# Mutating an antibody against a helix-turn-helix protein

The target is a DNA-binding helix-turn-helix protein from Anaerofustis stercorihominis: MDINLKNIGNRLKEIRKRERYTQENVAEFADISTSHYSHIENGTTKPSLNTLIRIVNVLNVSMDEVLDIELNKKSLYITLEEIDKIFRNCNMKQRNLLINNMIYLQNNKFPECIIEEIQNSRKPKWHNR

The starting binder is an antibody Fv: VH: QVQLVQSGAEVKKPGSSVKVSCEASGVGFKKLSFSWVRQAPGQGLEWMGGIVLRYGTTNYAQKFQGRVTITADGLTSTVYMELSRLRSEDTAVYFCARSPPQINPRLARFTIWGQGTMVTVSA VL: DIQMTQSPSSLSASVGDRVTITCRASQSISIYLNWYQQKPGKAPSLLIFSASDLRSGVPSRFSGSGSGTDFTLTISSLQPEDFATYYCQQTNSYPWTFGQGTKVEIK

The predicted pose of the binder on its target:
Amino acid sequence: MDINLKNIGNRLKEIRKRERYTQENVAEFADISTSHYSHIENGTTKPSLNTLIRIVNVLNVSMDEVLDIELNKKSLYITLEEIDKIFRNCNMKQRNLLINNMIYLQNNKFPECIIEEIQNSRKPKWHNR
Amino acid sequence: QVQLVQSGAEVKKPGSSVKVSCEASGVGFKKLSFSWVRQAPGQGLEWMGGIVLRYGTTNYAQKFQGRVTITADGLTSTVYMELSRLRSEDTAVYFCARSPPQINPRLARFTIWGQGTMVTVSA
Amino acid sequence: DIQMTQSPSSLSASVGDRVTITCRASQSISIYLNWYQQKPGKAPSLLIFSASDLRSGVPSRFSGSGSGTDFTLTISSLQPEDFATYYCQQTNSYPWTFGQGTKVEIK
């Protein structure tokens, strides 16, 4: 699997600018050269895990915030709002079929899902967010 | 070049107070952490306390709790350490030191040090 | 408070010698240990952080190892500029504490 270094670098750049740091600031704080940091940010150099950890600690963010687009997150985040939209367009038979399939998929090694958020669905709880 | 420039040497009488300044150059002052470390003549290093400017929090070693106050002025990029009720045992060189910003405070490390301020307490 | 104990308190060595300094914590500090060098009349200078990470610009003859309670600073081939006092420091828990120092002198 090829990691898109450009996406990681662009994300680091966005966070750095949000913190109002220069590239020199981040490099000094993370104890790497400014040119090394610049190459990481431009996507031309693959950072070691240790280097990336030092950078994200300096930027005061989690690793997930930097790697989010590069992580393989099949069954991407399903919010209660998206589930509610689907169920509002269903009659009771369709809703029961959907719930049973979700339970089946959970029980048969399907990647993570949000089954607990859809139990006992109620209109007043979800439609006014 | 980032530097920490401290105020000059002081001679104090027992029972008085001293306030040492530490002026930081460079940008990002309000996101940094600073500590004060002292060294009595011929002795080792002793951490007194620090300030995390991003959150405005201070931590003091128990030995100095109640006698030391660490403050900062963002307009002048200056950190201060005031030590009260001075005793002869407080005779030491006082260093300010800067740690880069870290989400995990356990990763603190003193990458930049001031030149030190000698404080002599004698009757 | 976490006590940091260095060994030896002092040592004499010749240029080119391999020098080993140990630092023991009174309880586990994981990897949260720094090493500093101090020359007379000067402020300390950071050599190693997080037990084994060499600060940029520090010569590669310096290395650090260890985790938990037992840590080692090694100078693989001592140079004239390495005659100084060395301190370990833990940052696992407040108050942050230093070892008592190890003075490295010319033989």

HC and LC mark the binder's heavy and light chains, each numbered sequentially. The site includes helical target residues such as Glu19, Phe29, Arg54 and Asn57, and loop residues such as Tyr21, Asp31 and Asn60.

All structures and outcomes here are computed predictions, not laboratory measurements. Each mutant is made from, and compared with, the best design so far, called the working design.

## Arginine in place of HC Ile103

Problem. HC Ile103 lies in CDR-H3, with unknown contacts because the starting design cannot be placed reliably on the target. What does arginine here do to predicted binding?

Solution. It strengthens predicted binding, and this mutant becomes the working design. HC Arg103 forms a backbone-to-backbone hydrogen bond with target Asn57 and rests against target Asn57, Asn60, Val61 and Ser62. A long side chain with a polar tip probably suits this largely polar patch better than branched, hydrophobic isoleucine.

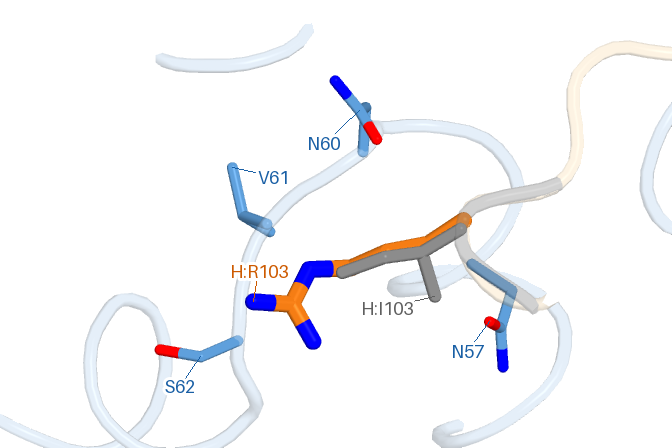
Arginine (orange) in place of HC Ile103 (gray, old binder overlaid on the new pose), with target Asn57, Asn60, Val61 and Ser62 (blue). In every panel, a dashed line is a polar contact in that particular model; the text counts only contacts that most of the models share.

## Threonine in place of HC Arg103, methionine in place of HC Arg109, threonine in place of LC Asp53

Problem. In CDR-H3, HC Arg103 covers the target's Asn57 patch and HC Arg109 hydrogen-bonds to the backbone of target Phe29. LC Asp53, in CDR-L2, salt-bridges target Arg54. Do these mutations make a weaker binder?

Solution. Yes, predicted binding is weaker, and they are dropped. The mutant has no dependable placement. Removing three charged contact residues could explain this, but none can be blamed individually.

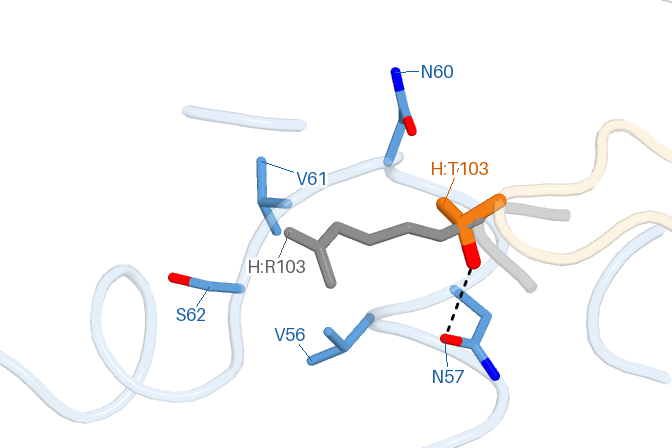
Threonine in place of HC Arg103, with target Asn57 and Asn60.

## Tryptophan in place of LC Phe49

Problem. This framework phenylalanine lies against target Asp31 and Arg54. What consequence does tryptophan have for binding?

Solution. Essentially none is predicted, so phenylalanine stays. Tryptophan keeps both contacts and adds a hydrogen bond to target Asp31, which may only repay the cost of displacing water.

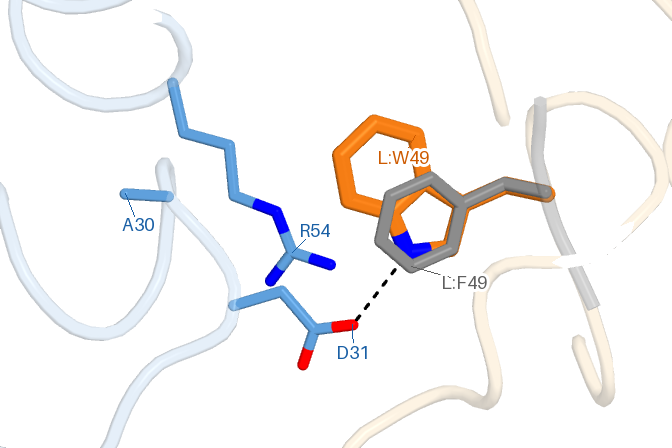
Tryptophan in place of LC Phe49, with target Asp31 and Arg54.

## Isoleucine in place of HC Val27, lysine in place of HC Arg54, arginine in place of LC Ser56

Problem. HC Val27 (CDR-H1) grazes target Asn25 and Phe29. HC Arg54 (CDR-H2) salt-bridges target Glu19 and touches target Asn60. LC Ser56 (CDR-L2) hydrogen-bonds to target Asp31. Does this set favour or disfavour binding?

Solution. It is predicted to do neither and is set aside. HC Ile27 grazes target Asn25, and HC Lys54 only brushes target Glu19 and Asn60. LC Arg56 keeps a backbone hydrogen bond to target Asp31 and lies along target Asp31, Ile32 and Ser33. Gains and losses may cancel.

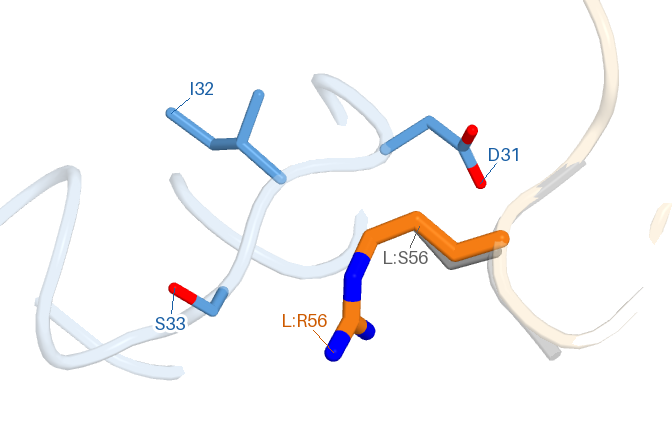
Arginine in place of LC Ser56, with target Asp31, Ile32 and Ser33.

## Glutamine in place of HC Arg54

Problem. HC Arg54 pairs with target Glu19. Would the glutamine mutant be a stronger or a weaker candidate?

Solution. Weaker, the prediction suggests, so arginine stays. No reliable complex emerges. Glutamine can form hydrogen bonds but not a salt bridge, so the missing charge is a likely cause.

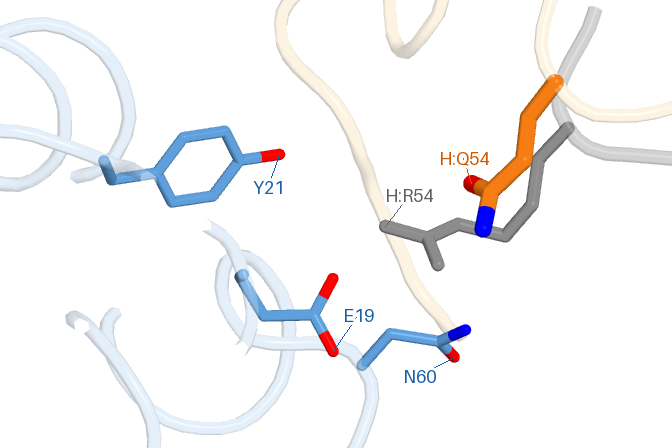
Glutamine in place of HC Arg54, with target Glu19, Tyr21 and Asn60.

## Histidine in place of both HC Leu53 and LC Leu54, asparagine in place of LC Ser56

Problem. HC Leu53 (CDR-H2) has no lasting target contact. In CDR-L2, LC Leu54 skims target Asp31 and LC Ser56 hydrogen-bonds to it. What do these mutations do to binding?

Solution. They weaken predicted binding and are discarded. The binder's position becomes uncertain. Disturbed hydrogen bonding at target Asp31 is one possibility, though the three effects cannot be separated.

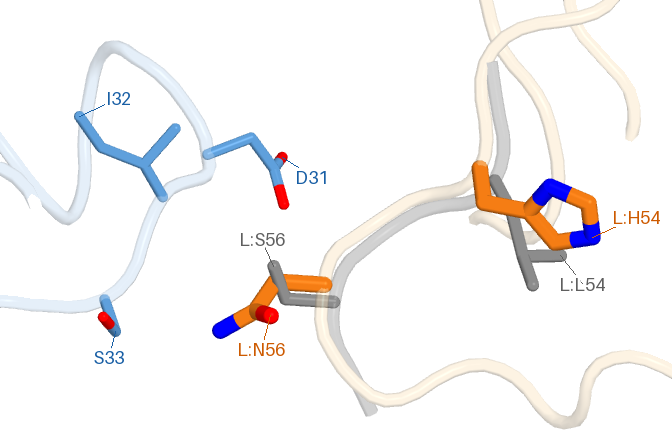
Asparagine in place of LC Ser56 and histidine in place of LC Leu54, with target Asp31.

## Alanine in place of HC Gly56

Problem. This CDR-H2 glycine makes no consistent target contact. Does alanine make the antibody a weaker binder?

Solution. No, predicted binding is about unchanged, and glycine stays. Alanine finds no steady partner either, so its methyl group seems merely tolerated.

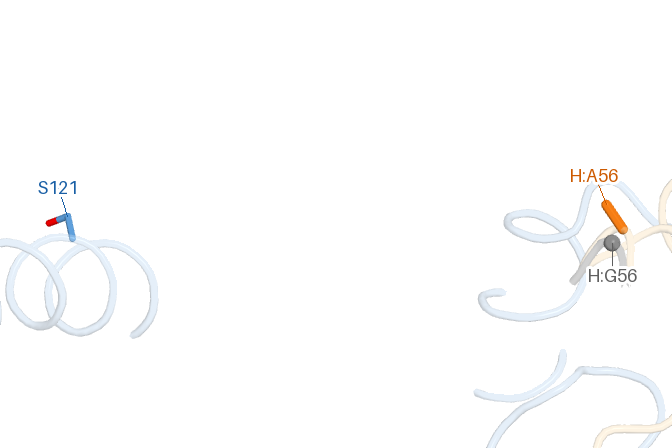
Alanine in place of HC Gly56, with target Ser121.

## Serine in place of HC Arg54

Problem. HC Arg54 reaches target Glu19 and Asn60. What consequence does serine have for binding?

Solution. Predicted binding becomes weaker, with no trustworthy placement, so arginine remains. Neutral serine and glutamine both lose ground, whereas lysine is tolerated alongside other mutations, which suggests that positive charge matters near target Glu19.

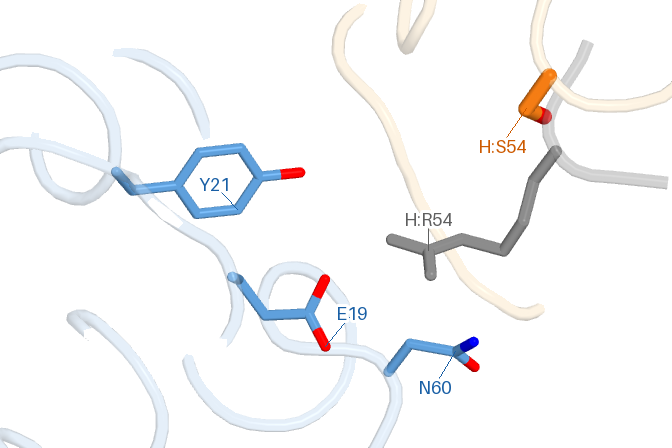
Serine in place of HC Arg54, with target Glu19, Tyr21 and Asn60.

## Leucine in place of HC Gly28

Problem. HC Gly28, in CDR-H1, has no stable contact with the target. Does leucine here favour or disfavour binding?

Solution. It greatly favours predicted binding and joins the working design. HC Leu28 nestles against target Tyr21, Asn25 and Phe29. It probably buries aromatic surface that glycine, lacking a side chain, leaves uncovered.

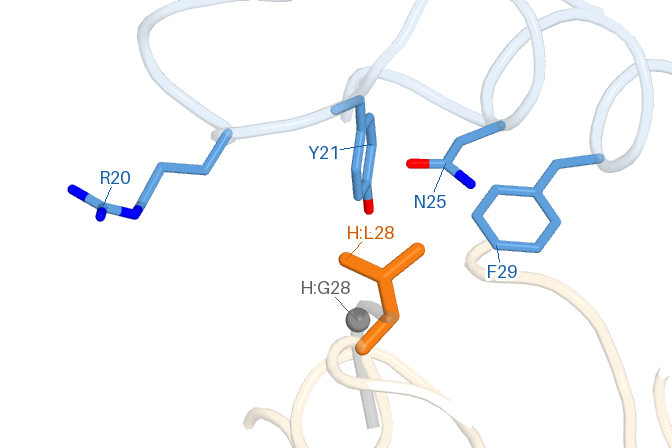
Leucine in place of HC Gly28, with target Tyr21, Asn25 and Phe29.

## Isoleucine in place of HC Val52, threonine in place of HC Gln102, phenylalanine in place of HC Leu107

Problem. HC Val52 (CDR-H2) lacks a steady target partner. In CDR-H3, HC Gln102 brushes target Phe29, Asn57 and Val58, and HC Leu107 leans on target Asn57. Would this mutant be a stronger or a weaker candidate?

Solution. Neither; it is predicted to be roughly equivalent and is not kept. HC Ile52 still lacks a partner, HC Thr102 brushes only target Asn57, and HC Phe107 leans on that same residue. The interface appears little altered.

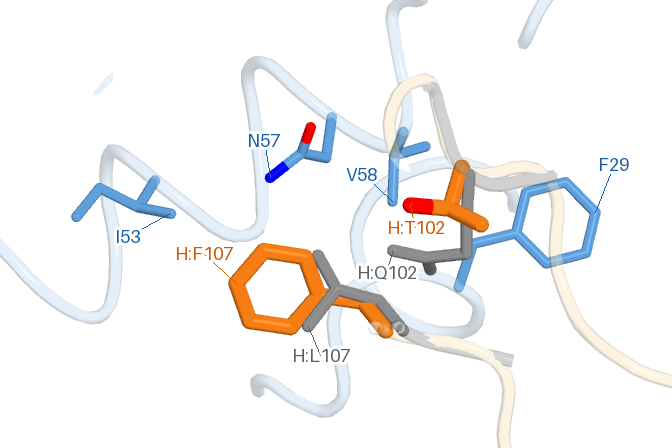
Phenylalanine in place of HC Leu107 and threonine in place of HC Gln102, with target Phe29 and Asn57.

## Tyrosine in place of LC Asp53

Problem. LC Asp53 sits against target Arg54 in a salt bridge. What does tyrosine do to binding?

Solution. It weakens predicted binding sharply, so aspartate stays. Tyrosine touches and hydrogen-bonds to target Asn50 but loses target Arg54. The neutral contact apparently cannot replace the charge pair.

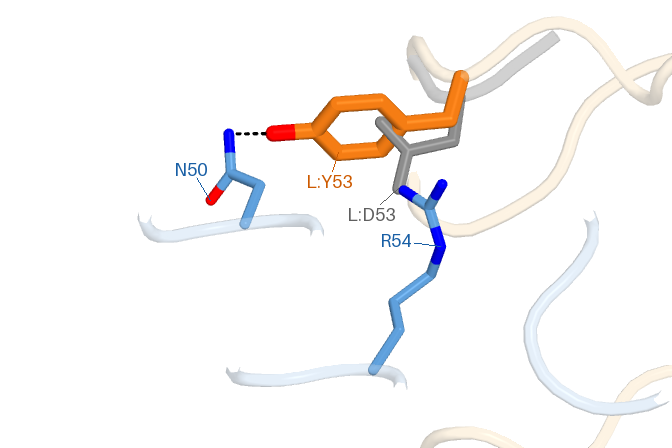
Tyrosine in place of LC Asp53, with target Asn50 and Arg54.

## Isoleucine in place of HC Val52, phenylalanine in place of HC Leu107, histidine in place of HC Arg109

Problem. HC Val52 has no regular target contact, HC Leu107 meets target Asn57, and HC Arg109 hydrogen-bonds to the backbone of target Phe29. Do these mutations make a weaker binder?

Solution. No, a stronger one is predicted, and all three enter the working design. HC Phe107 covers target Ile53 as well as Asn57, while HC Ile52 and HC His109 make no lasting contact. The added hydrophobic packing may help. However, the first two mutations bring no gain when combined with HC Thr102, so context seems to matter and no single mutation earns the credit.

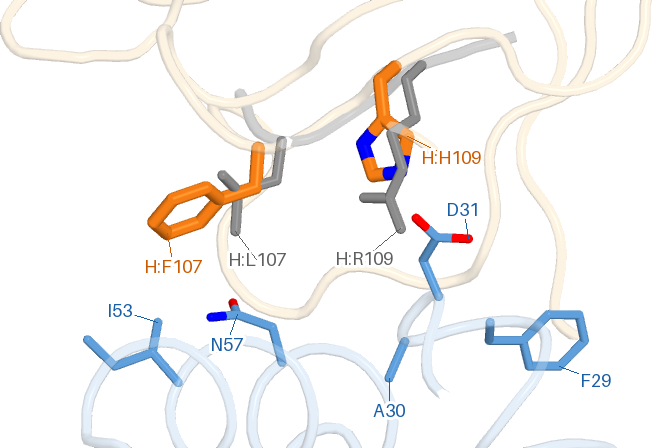
Phenylalanine in place of HC Leu107 and histidine in place of HC Arg109, with target Phe29, Ile53 and Asn57.

## Glutamine in place of HC Arg103

Problem. HC Arg103 spans target Asn57, Asn60, Val61 and Ser62. What consequence does glutamine have for binding?

Solution. Modelled binding becomes weaker, so arginine is retained. Glutamine keeps most contacts, including the backbone bond to target Asn57, and adds a hydrogen bond to the backbone of target Val61, but loses target Ser62. Arginine's reach or charge may matter; the contacts alone do not settle it.

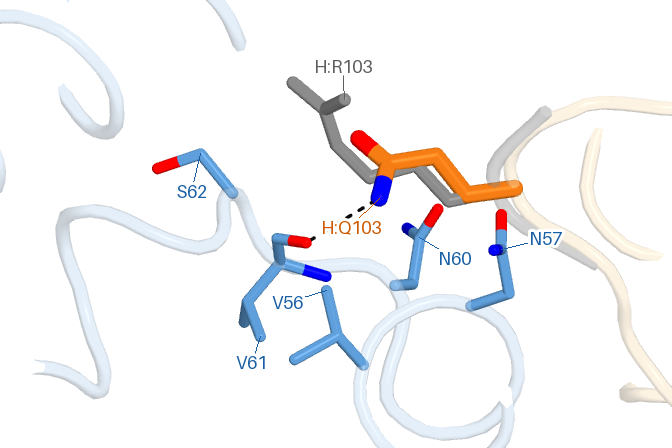
Glutamine in place of HC Arg103, with target Asn57, Val61 and Ser62.

## Aspartate in place of HC Phe107

Problem. HC Phe107 rests on target Ile53 and Asn57. Does aspartate favour or disfavour binding?

Solution. It strongly disfavours predicted binding and is dropped. HC Asp107 only grazes target Asn57. Elsewhere, LC Asp53 loses its packing and salt bridge with target Arg54, and LC Ser56 loses a hydrogen bond to target Asp31. A small charged group probably suits target Ile53 poorly, unsettling the light chain's contacts too.

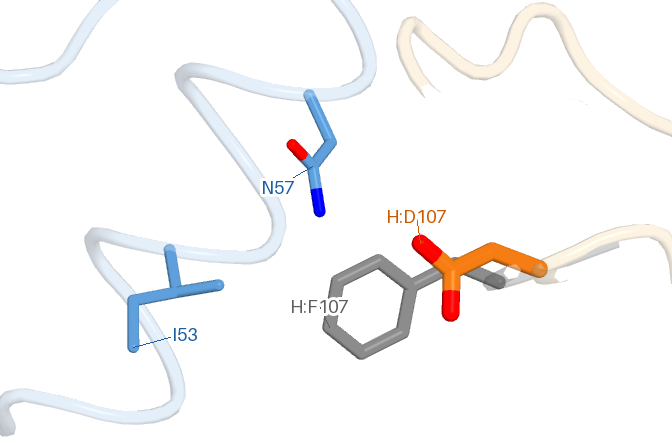
Aspartate in place of HC Phe107, with target Ile53 and Asn57.

## Lysine in place of HC Leu28, tryptophan in place of HC Leu32, asparagine in place of HC Arg98

Problem. HC Leu28 covers target Tyr21, Asn25 and Phe29, HC Leu32 (CDR-H1) meets target Phe29, and HC Arg98 (CDR-H3) skims target Glu28 and Phe29. Would this mutant be a stronger or a weaker candidate?

Solution. Far weaker, by prediction, and it is discarded. No convincing complex forms. Charge and extra bulk may spoil the packing around target Phe29, although no mutation is tested alone.

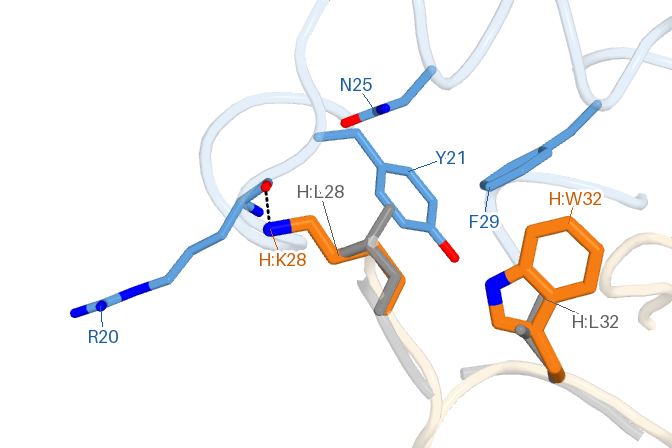
Lysine in place of HC Leu28 and tryptophan in place of HC Leu32, with target Tyr21 and Phe29.

## Glutamate in place of HC Phe107

Problem. The ring of HC Phe107 contacts target Ile53 and Asn57. What does glutamate do to binding?

Solution. It greatly weakens predicted binding and leaves the placement uncertain, so phenylalanine stays. Glutamate is longer than aspartate yet also fares badly, which points to negative charge or lost hydrophobic surface as the cause.

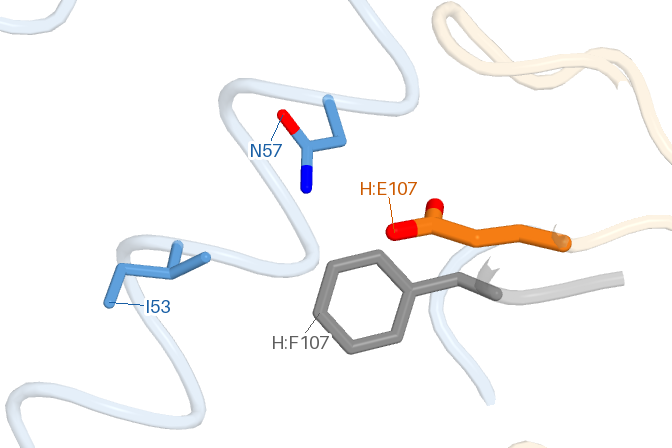
Glutamate in place of HC Phe107, with target Ile53 and Asn57.

## Phenylalanine in place of HC Leu28, methionine in place of HC Lys31, histidine in place of HC Phe107

Problem. HC Leu28 meets target Tyr21, Asn25 and Phe29, and HC Phe107 meets target Ile53 and Asn57. HC Lys31 (CDR-H1) salt-bridges target Glu19, hydrogen-bonds to its backbone and lies against target Tyr21. Do these mutations make a weaker binder?

Solution. Yes, predicted binding is far weaker, with no reliable placement, and they are dropped. Methionine cannot keep the salt bridge, and the new rings may fit poorly, but their shares of the loss are unknown.

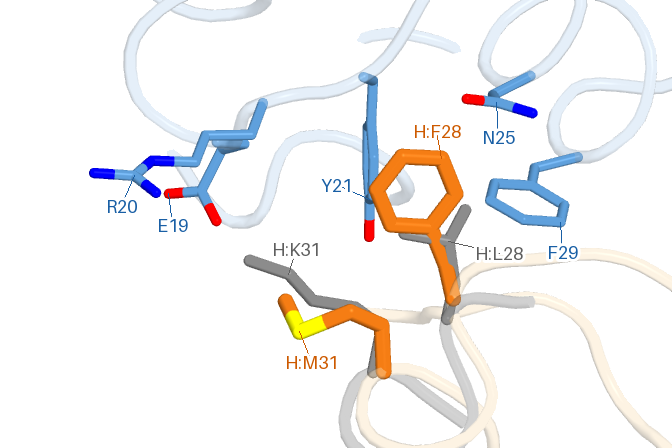
Phenylalanine in place of HC Leu28 and methionine in place of HC Lys31, with target Glu19, Tyr21 and Phe29.

## What this target wants from a binder

The best design overall is the last working design: VH: QVQLVQSGAEVKKPGSSVKVSCEASGVLFKKLSFSWVRQAPGQGLEWMGGIILRYGTTNYAQKFQGRVTITADGLTSTVYMELSRLRSEDTAVYFCARSPPQRNPRFAHFTIWGQGTMVTVSA VL: DIQMTQSPSSLSASVGDRVTITCRASQSISIYLNWYQQKPGKAPSLLIFSASDLRSGVPSRFSGSGSGTDFTLTISSLQPEDFATYYCQQTNSYPWTFGQGTKVEIK

It carries the new HC residues Leu28, Ile52, Arg103, Phe107 and His109. Its interface is modelled with confidence, and its predicted binding is far better than the starting design's.

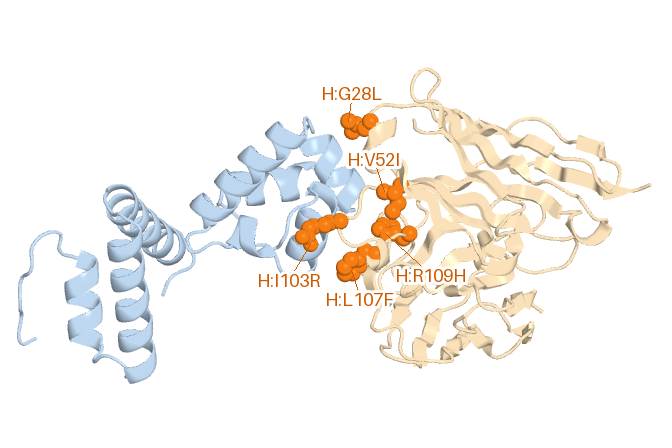
The final complex, with the target pale blue, the binder pale orange and the mutated side chains as orange spheres.

The predictions favour leucine at HC 28, against target Tyr21 and Phe29, and arginine at HC 103, along the target's Asn57 to Ser62 patch. Each improves the design as a single mutation. They also favour a hydrophobic side chain at HC 107, near target Ile53, and complementary charges: positive at HC 54 for target Glu19, and negative at LC 53 for target Arg54.

Other modelled contacts look worth preserving, though their individual value is less clear. HC Leu32, Pro100 and Pro101 gather around target Phe29, HC Lys31 pairs with target Glu19, and LC Phe49 lies against target Asp31 and Arg54. Hydrogen bonds link HC Tyr55 to target Asn60, the HC Asn104 backbone to target Asn57, and LC Ser56 to target Asp31.

The predictions argue against acidic residues at HC 107, neutral polar ones at HC 54, glutamine at HC 103 and tyrosine at LC 53. A new hydrogen bond is no guarantee of better predicted binding, especially when it costs a salt bridge or existing packing.